# Fitting a helical minibinder to an acidic surface

The surface this binder covers is largely helical and rich in aspartate and glutamate, with a tyrosine, a histidine and a few greasy side chains among the acids. It belongs to a DUF7674 family protein from Vibrio vulnificus. Every structure and binding outcome here is computed, and none is measured.

The target: MKRSISSASFILQLIEVVPELRVVYDEHIADYDELLEHVFMADVTRFAECLFAQKSHSDTLSRLIMFIDKAYSSDDEELKELISVSFLENISKKDNTYLEFISLLSPELKLELSKYD

The 93-residue starting binder: MRPRLREELAGVLERAGLSDSYEYLLRLAAEAAEDPEEAAEAHEEFLEEKAEKKGLSPKVIFKLIDLMDILTGVQSFREEQDRFRAEIRKAAR

Folding the sequences together gives this model.
Amino acid sequence: MKRSISSASFILQLIEVVPELRVVYDEHIADYDELLEHVFMADVTRFAECLFAQKSHSDTLSRLIMFIDKAYSSDDEELKELISVSFLENISKKDNTYLEFISLLSPELKLELSKYD
Amino acid sequence: MRPRLREELAGVLERAGLSDSYEYLLRLAAEAAEDPEEAAEAHEEFLEEKAEKKGLSPKVIFKLIDLMDILTGVQSFREEQDRFRAEIRKAAR
């Protein structure tokens, strides 16, 4: 059964792949005393957009997007919902870099993102 | 639908003793699409009332604000709640 346990495991694995997210995670726990998966993943969106806007840490951004794409390609519908509702939906369409940022996403992720147009 | 997001909201409400408020908050989120400023004001009044009557910590209040921001998905609602967050942070610290 693919439940919140799978989603929690995903977030821990994401931090292993992208250790730079540890600061974001630690701040989240300090703020809430627990992991709120949807709130955390919205902060991951902010982190990714910040990396892209700075044109720095491109390896970090690549590892992040690749891992999210791998997770979205799974058969775990609850994990796919988390990525869609919290990561993809929260991408800022107002940024002048929006089209360039979303070009980094796989075709599957772009298709899902298009549902929020 | 967003059943996982709704489950997370319900869990926070249950742990705070606010399970009977779940349907009300879902209705506020739906209302935010048409009148985000009125929905945000109602959400603020709800949080103030429950904070007083239930003794909610600032952390619980922030959880509810942030989950409602995601559930509504409406920029105007989020912007109104930014002011409210600032007021709570000032009062708590």

The binder docks mainly through its first and fourth helices. Each mutant is made from the parent, the best design so far, and compared with it. Changes are always in the binder, and target residues are identified as such.

## R15Y + I70V

Does R15Y + I70V give better predicted affinity than the parent has? No, poorer. Tyrosine cannot replace the salt bridge from R15, in the first helix, to target E34. In the fourth helix, V70 still touches target H38 and V39, so the lost charge pair is the more visible suspect.

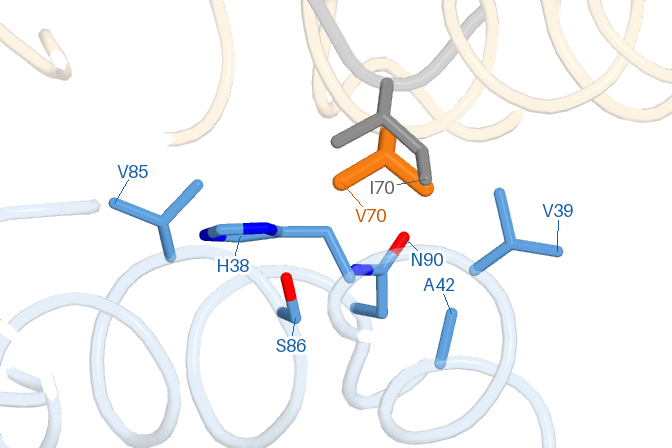
I70V near target H38 and V39, with the old side chain gray, the new one orange and target residues blue. These views use one predicted model apiece and draw its polar contacts as dashes; the text counts only contacts that most of the models share.

## R4K + I70A

Is predicted binding preserved, improved or reduced by R4K + I70A? Greatly reduced, with no reliable docking. In the parent, R4 pairs with target E37 and E78 and hydrogen-bonds to target S7. Lysine keeps the charge but has fewer hydrogen-bond donors, while alanine removes most of the side chain lying against target H38 and V39. Either could matter.

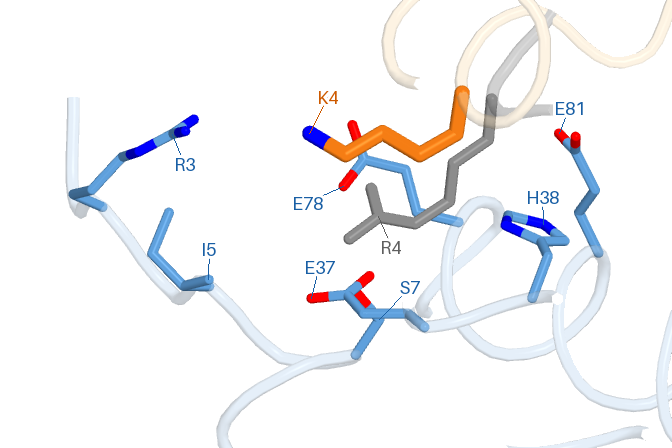
R4K near target S7, E37 and E78.

## P3K + E8A + D66F + I70S

Would you call P3K + E8A + D66F + I70S a gain or a loss? Seemingly a large predicted loss, leaving the binder's placement uncertain. The changes replace a proline resting on target E81, remove the side chains that hydrogen-bond to target H38 and Y32, and put a polar serine where isoleucine meets target V39. The blame cannot be divided.

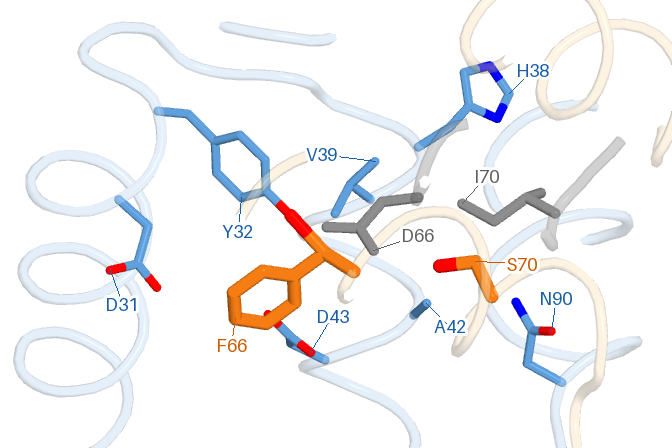
D66F and I70S near target Y32, H38 and V39.

## P3S + R4G + L5V + I61A

With P3S + R4G + L5V + I61A, would the modelled binder hold on more firmly? Yes, and this mutant becomes the parent. Glycine gives up both of R4's salt bridges, yet S3 and G4 hydrogen-bond through the backbone to target E81, and V5 retains the contact with target H38. Position 61 makes no lasting contact either way. Smaller side chains may let the start of the first helix, with its free NH groups, settle against that glutamate.

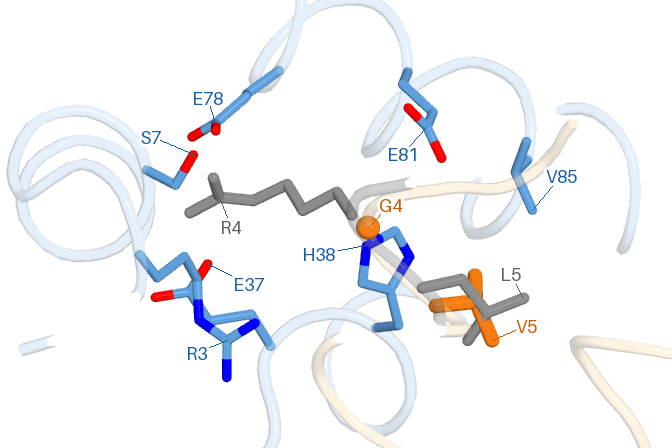
R4G and L5V near target H38, E78 and E81.

## E8R + E14R + I70L + G73S

Should E8R + E14R + I70L + G73S count as a predicted gain of binding? No, it loses heavily and finds no convincing fit. Extra positive charge sounds suitable here, but E8R replaces a residue bonded to the backbone of target E37 and H38, and I70L reshapes the packing beside it. Positions 14 and 73 have little or no contact in the parent.

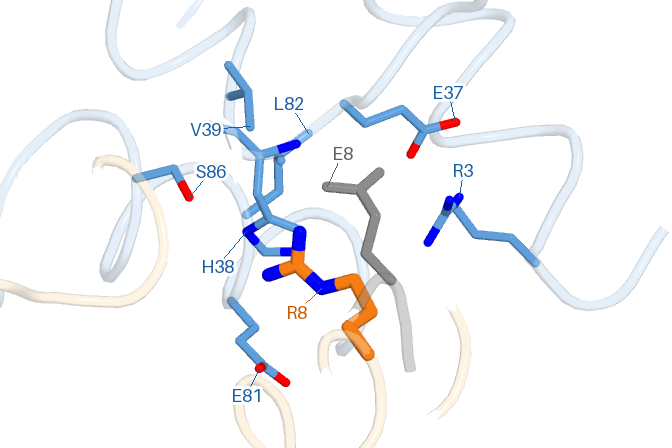
E8R, laid onto the parent's pose, near target E37, H38 and V39.

## R15N + K63L + D66I + Q75W

Is affinity expected to rise with R15N + K63L + D66I + Q75W? No, it falls sharply, and the docking becomes unreliable. Both salt bridges to target E34, from R15 and K63, are removed, along with D66's hydrogen bond to target Y32. The neutral replacements probably leave those polar groups poorly partnered. Q75 only grazes target K94 in the parent.

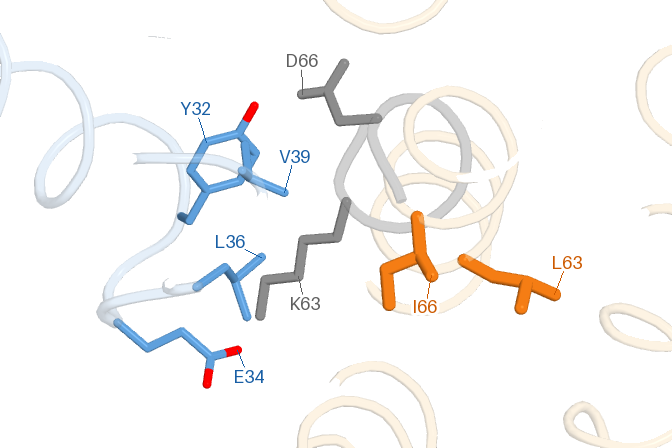
K63L and D66I, laid onto the parent's pose, near target Y32, E34 and L36.

## G4K + K59F

What happens to predicted binding after G4K + K59F? It is much reduced, with no trustworthy arrangement of the pair. Lysine adds bulk where G4 meets target E81, and phenylalanine cannot reproduce the salt bridge from K59, in the fourth helix, to target D33. Both ends of the interface are altered at once.

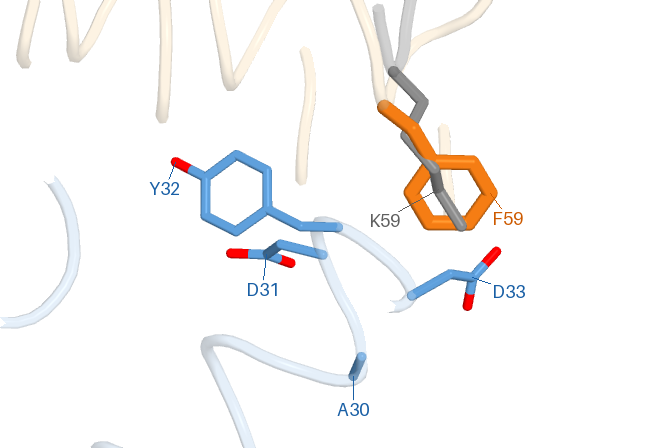
K59F near target D31, Y32 and D33.

## E7R + F62L

Is E7R + F62L a gain or a loss, in your view? Seemingly a large predicted gain, and it becomes the parent. E7 sits close to target E78, like charge beside like, and arginine turns that into a salt bridge. L62 nestles against target D31 and Y32, whereas phenylalanine only brushes the tyrosine. Binder R89, in the fifth helix, also gains a salt bridge to target D31. Both changes plausibly help.

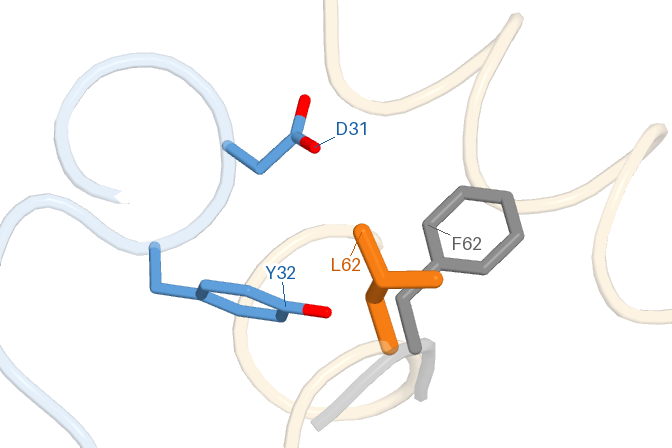
F62L beside target D31 and Y32.

## S3M + E79I

Would S3M + E79I tighten the modelled grip? No, it holds about as firmly as before. M3 loses serine's side-chain hydrogen bond to target E81 but keeps the backbone one, and I79 drops a salt bridge from the fifth helix to target K94. Neither lost interaction seems essential.

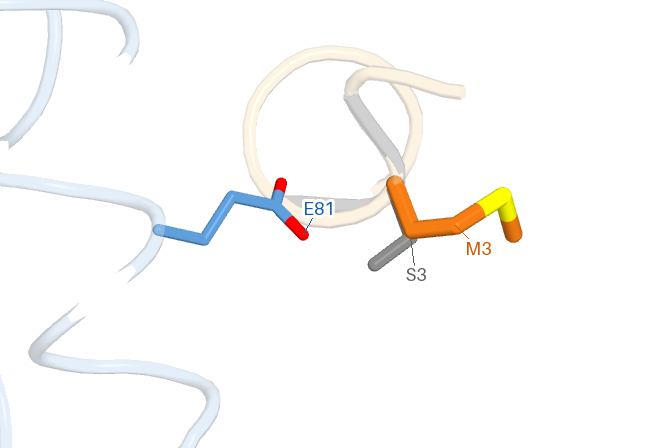
S3M beside target E81.

## E8R + A10V + I70F + T72F

Does E8R + A10V + I70F + T72F gain binding in the prediction? No, it loses a great deal. R8 forms a salt bridge with target E37, and F70 reaches beyond target H38 to V39, A42 and S86, while positions 10 and 72 make no steady contact. However, position 8's bonds to the target backbone vanish, as does L67's packing on target V39. The larger side chains may be unseating their neighbours.

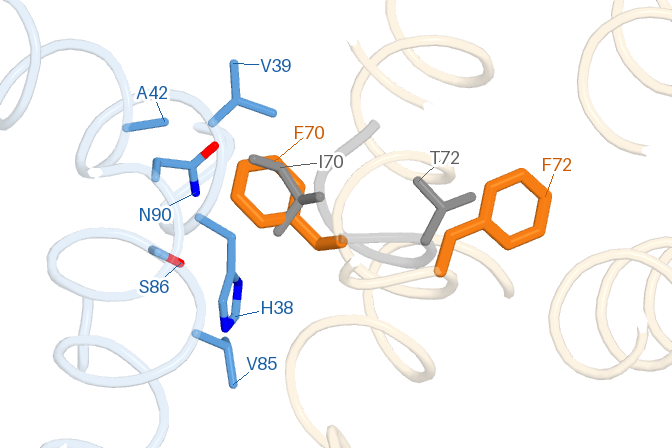
I70F and T72F, with target H38, V39, A42 and S86.

## V5L + L62K + G73S + Q75R

Does V5L + L62K + G73S + Q75R improve on the parent's computed affinity? No, affinity is poorer. L5 adds contact with target V85, K62 still lies against target D31 and Y32, and R75 just skims target S92. The loop residue S73 hydrogen-bonds to target E89, but binder R2 loses its salt bridge to that same glutamate, and E79 loses its bridge to target K94. The exchange appears unfavorable.

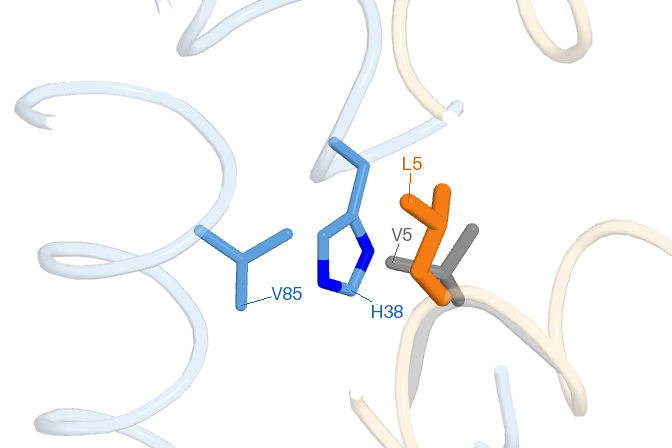
V5L near target H38 and V85.

## G4Q + K59T

Is modelled binding preserved, improved or reduced by G4Q + K59T? Reduced. Q4 adds contacts with target H38 and E78, although S3's side-chain bond to target E81 goes. T59 touches target Y32 but gives up lysine's salt bridge to target D33 and its bond to the backbone of target A30. Threonine is probably too short, and lacks the charge, for that acidic loop.

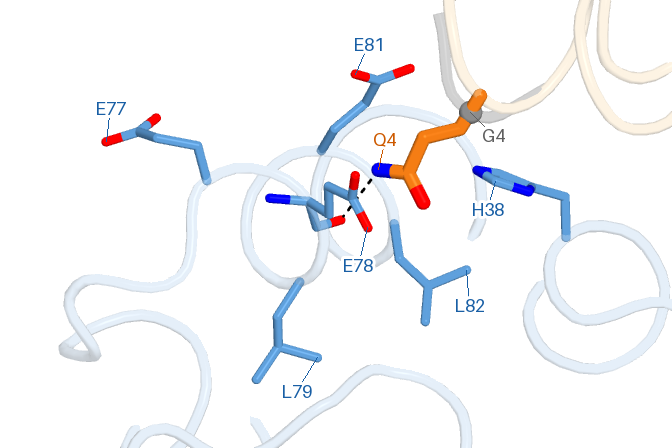
G4Q near target H38, E78 and E81.

## M1S + E8M

Gain or loss for M1S + E8M? Seemingly a gain in predicted binding, and it is carried forward as the parent. E8 bonds to the target backbone, but at the price of sitting near the negative target E37. Methionine gives up those bonds, removes the like-charge pairing and lies along target L36 and E37. S1 makes only glancing contact with target E81 and V85, so position 8 is the likelier contributor.

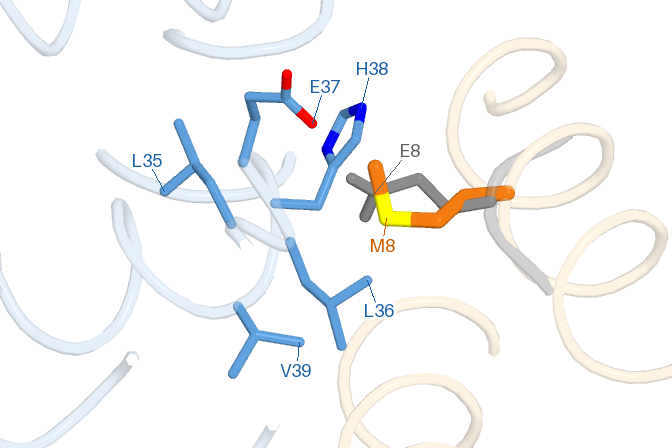
E8M near target L36, E37 and H38.

## Q75E + S76E

Would the binder be expected to hold more firmly with Q75E + S76E? No, about as firmly. E75 hydrogen-bonds to target S92 and rests on target K94, while position 76 still has no steady partner. New contacts at this edge of the interface seem worth little.

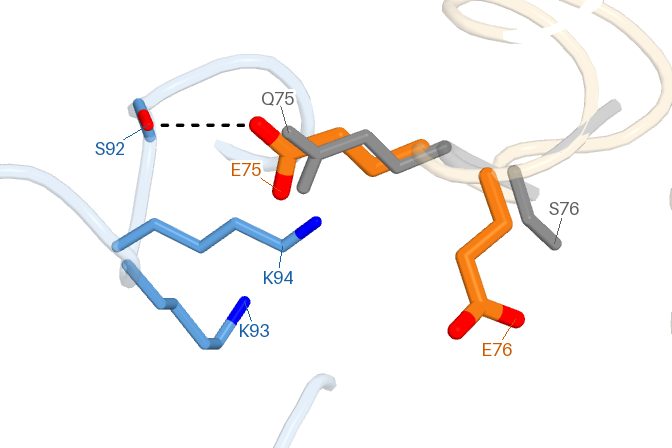
Q75E and S76E, with target S92 and K94.

## M8E + D66E

Should M8E + D66E be considered a predicted gain? No, it loses binding. E8 recovers its bonds to the target backbone, along with its unfavorable closeness to target E37. E66, one carbon longer than aspartate, touches target Y32 and V39 but no longer hydrogen-bonds to the tyrosine. The result fits a preference for M8, though D66E may share the cost.

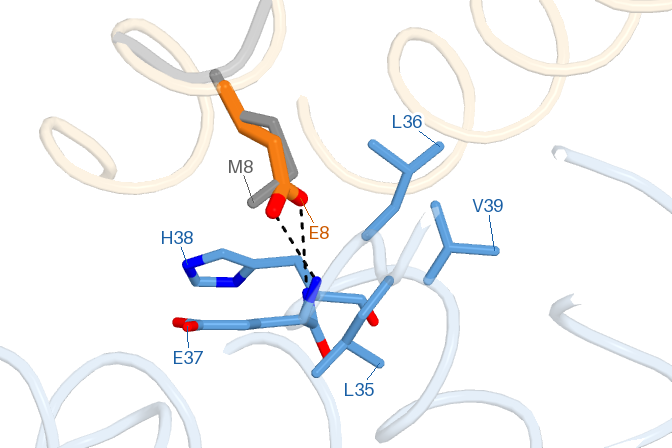
M8E near target L36, E37 and H38.

## E45S + Q81R

Does E45S + Q81R bring better predicted affinity? No, about equal. Neither position, in the third and fifth helices, has a steady target contact before or after. Binder K63 picks up a hydrogen bond to the backbone of target Y32, to no evident benefit.

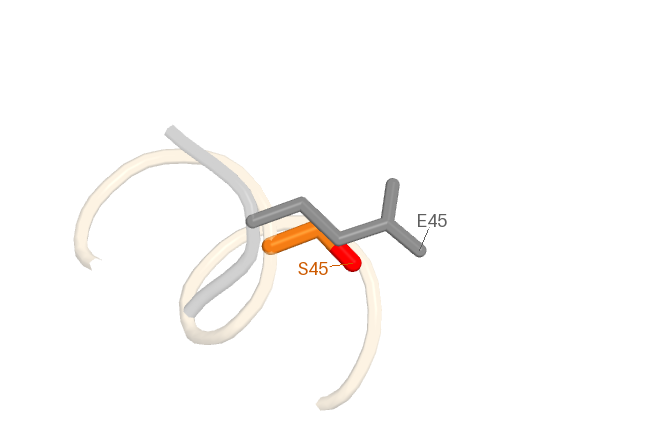
E45S, with no target residue close enough to be drawn.

## R15Y + K63W + D66V + R89Y

How does computed binding fare with R15Y + K63W + D66V + R89Y? It is severely reduced, and no dependable complex emerges. Three positive residues that pair with target E34 or D31 become aromatics, and valine cannot hydrogen-bond to target Y32. This patch seems to need polar partners more than hydrophobic bulk.

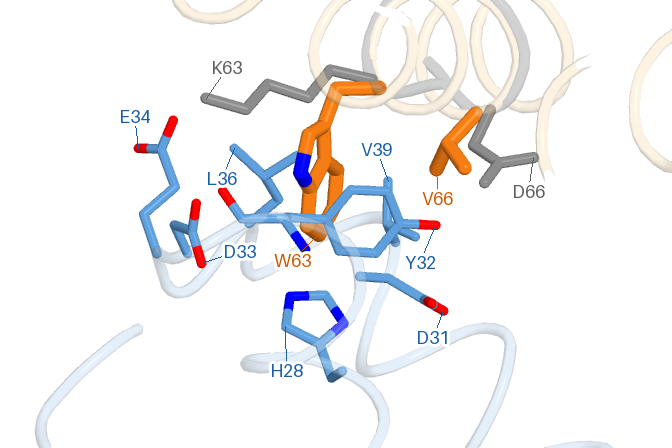
K63W and D66V, laid onto the parent's pose, near target Y32, E34 and L36.

## V5T + M8H

Would you judge V5T + M8H a gain or a loss? Seemingly a large predicted loss. Threonine is about valine's size but polar, and it scarcely reaches target H38. H8 keeps contact with target L36 and hydrogen-bonds to target E37, yet binder L67 slips off target V39. Nonpolar packing apparently counts for more here than an added hydrogen bond.

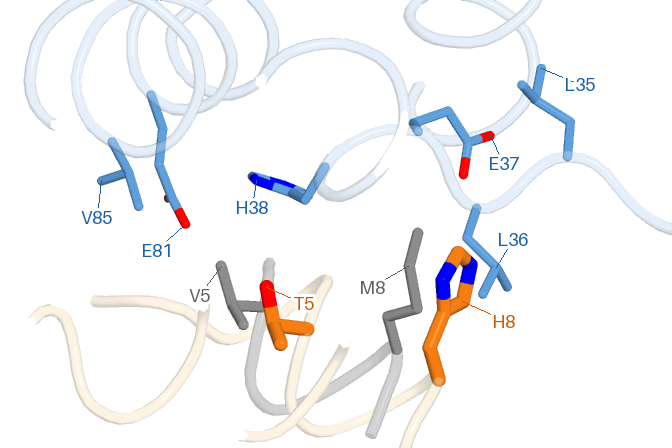
M8H and V5T near target L36, E37 and H38.

## S3I + K50Q

Would S3I + K50Q give a firmer modelled hold? No, much the same. Like methionine earlier, I3 keeps the backbone bond to target E81 while losing serine's side-chain bond, again suggesting that the backbone is what matters. Position 50, in the third helix, stays out of contact.

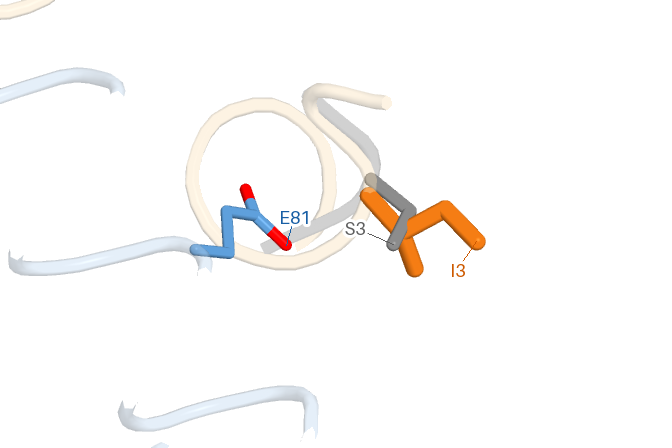
S3I beside target E81.

## What this target wants from a binder

The best design carries M1S + P3S + R4G + L5V + E7R + E8M + I61A + F62L. It docks confidently and is predicted to bind far better than the starting binder.

Its sequence: SRSGVRRMLAGVLERAGLSDSYEYLLRLAAEAAEDPEEAAEAHEEFLEEKAEKKGLSPKVALKLIDLMDILTGVQSFREEQDRFRAEIRKAAR

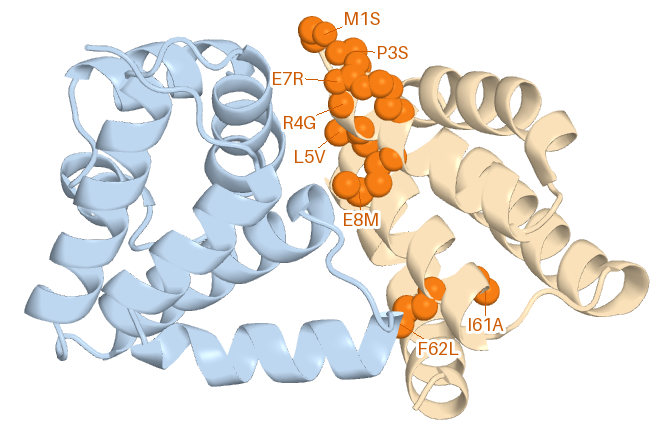
The final complex, with the target pale blue, the binder pale orange and side chains that differ from the start as orange spheres.

The predictions favor positive side chains facing the target's acids: binder R2 at target E89, R7 at E78, R15 and K63 at E34, K59 at D33, and R89 and R93 at D31. They also favor a first helix whose backbone meets target E81, with glycine at position 4, while position 3 tolerates several side chains.

Between the charges, the preference is for moderately sized nonpolar residues: binder V5 on target H38, M8 on target L36, L62 on target Y32 and L67 on target V39. Binder D66 supplies a short hydrogen-bonding partner for target Y32. Every mutant that replaces D66 or I70 fares worse, so both are best kept, even though I70 has no steady contact in the final model.

The predictions argue against acids facing target E37 or E78, polar replacements at positions 5 and 8, and swapping the central lysines and arginines for hydrophobic bulk. Because the changes always come in groups, these preferences remain inferences, and more contacts alone do not promise tighter predicted binding.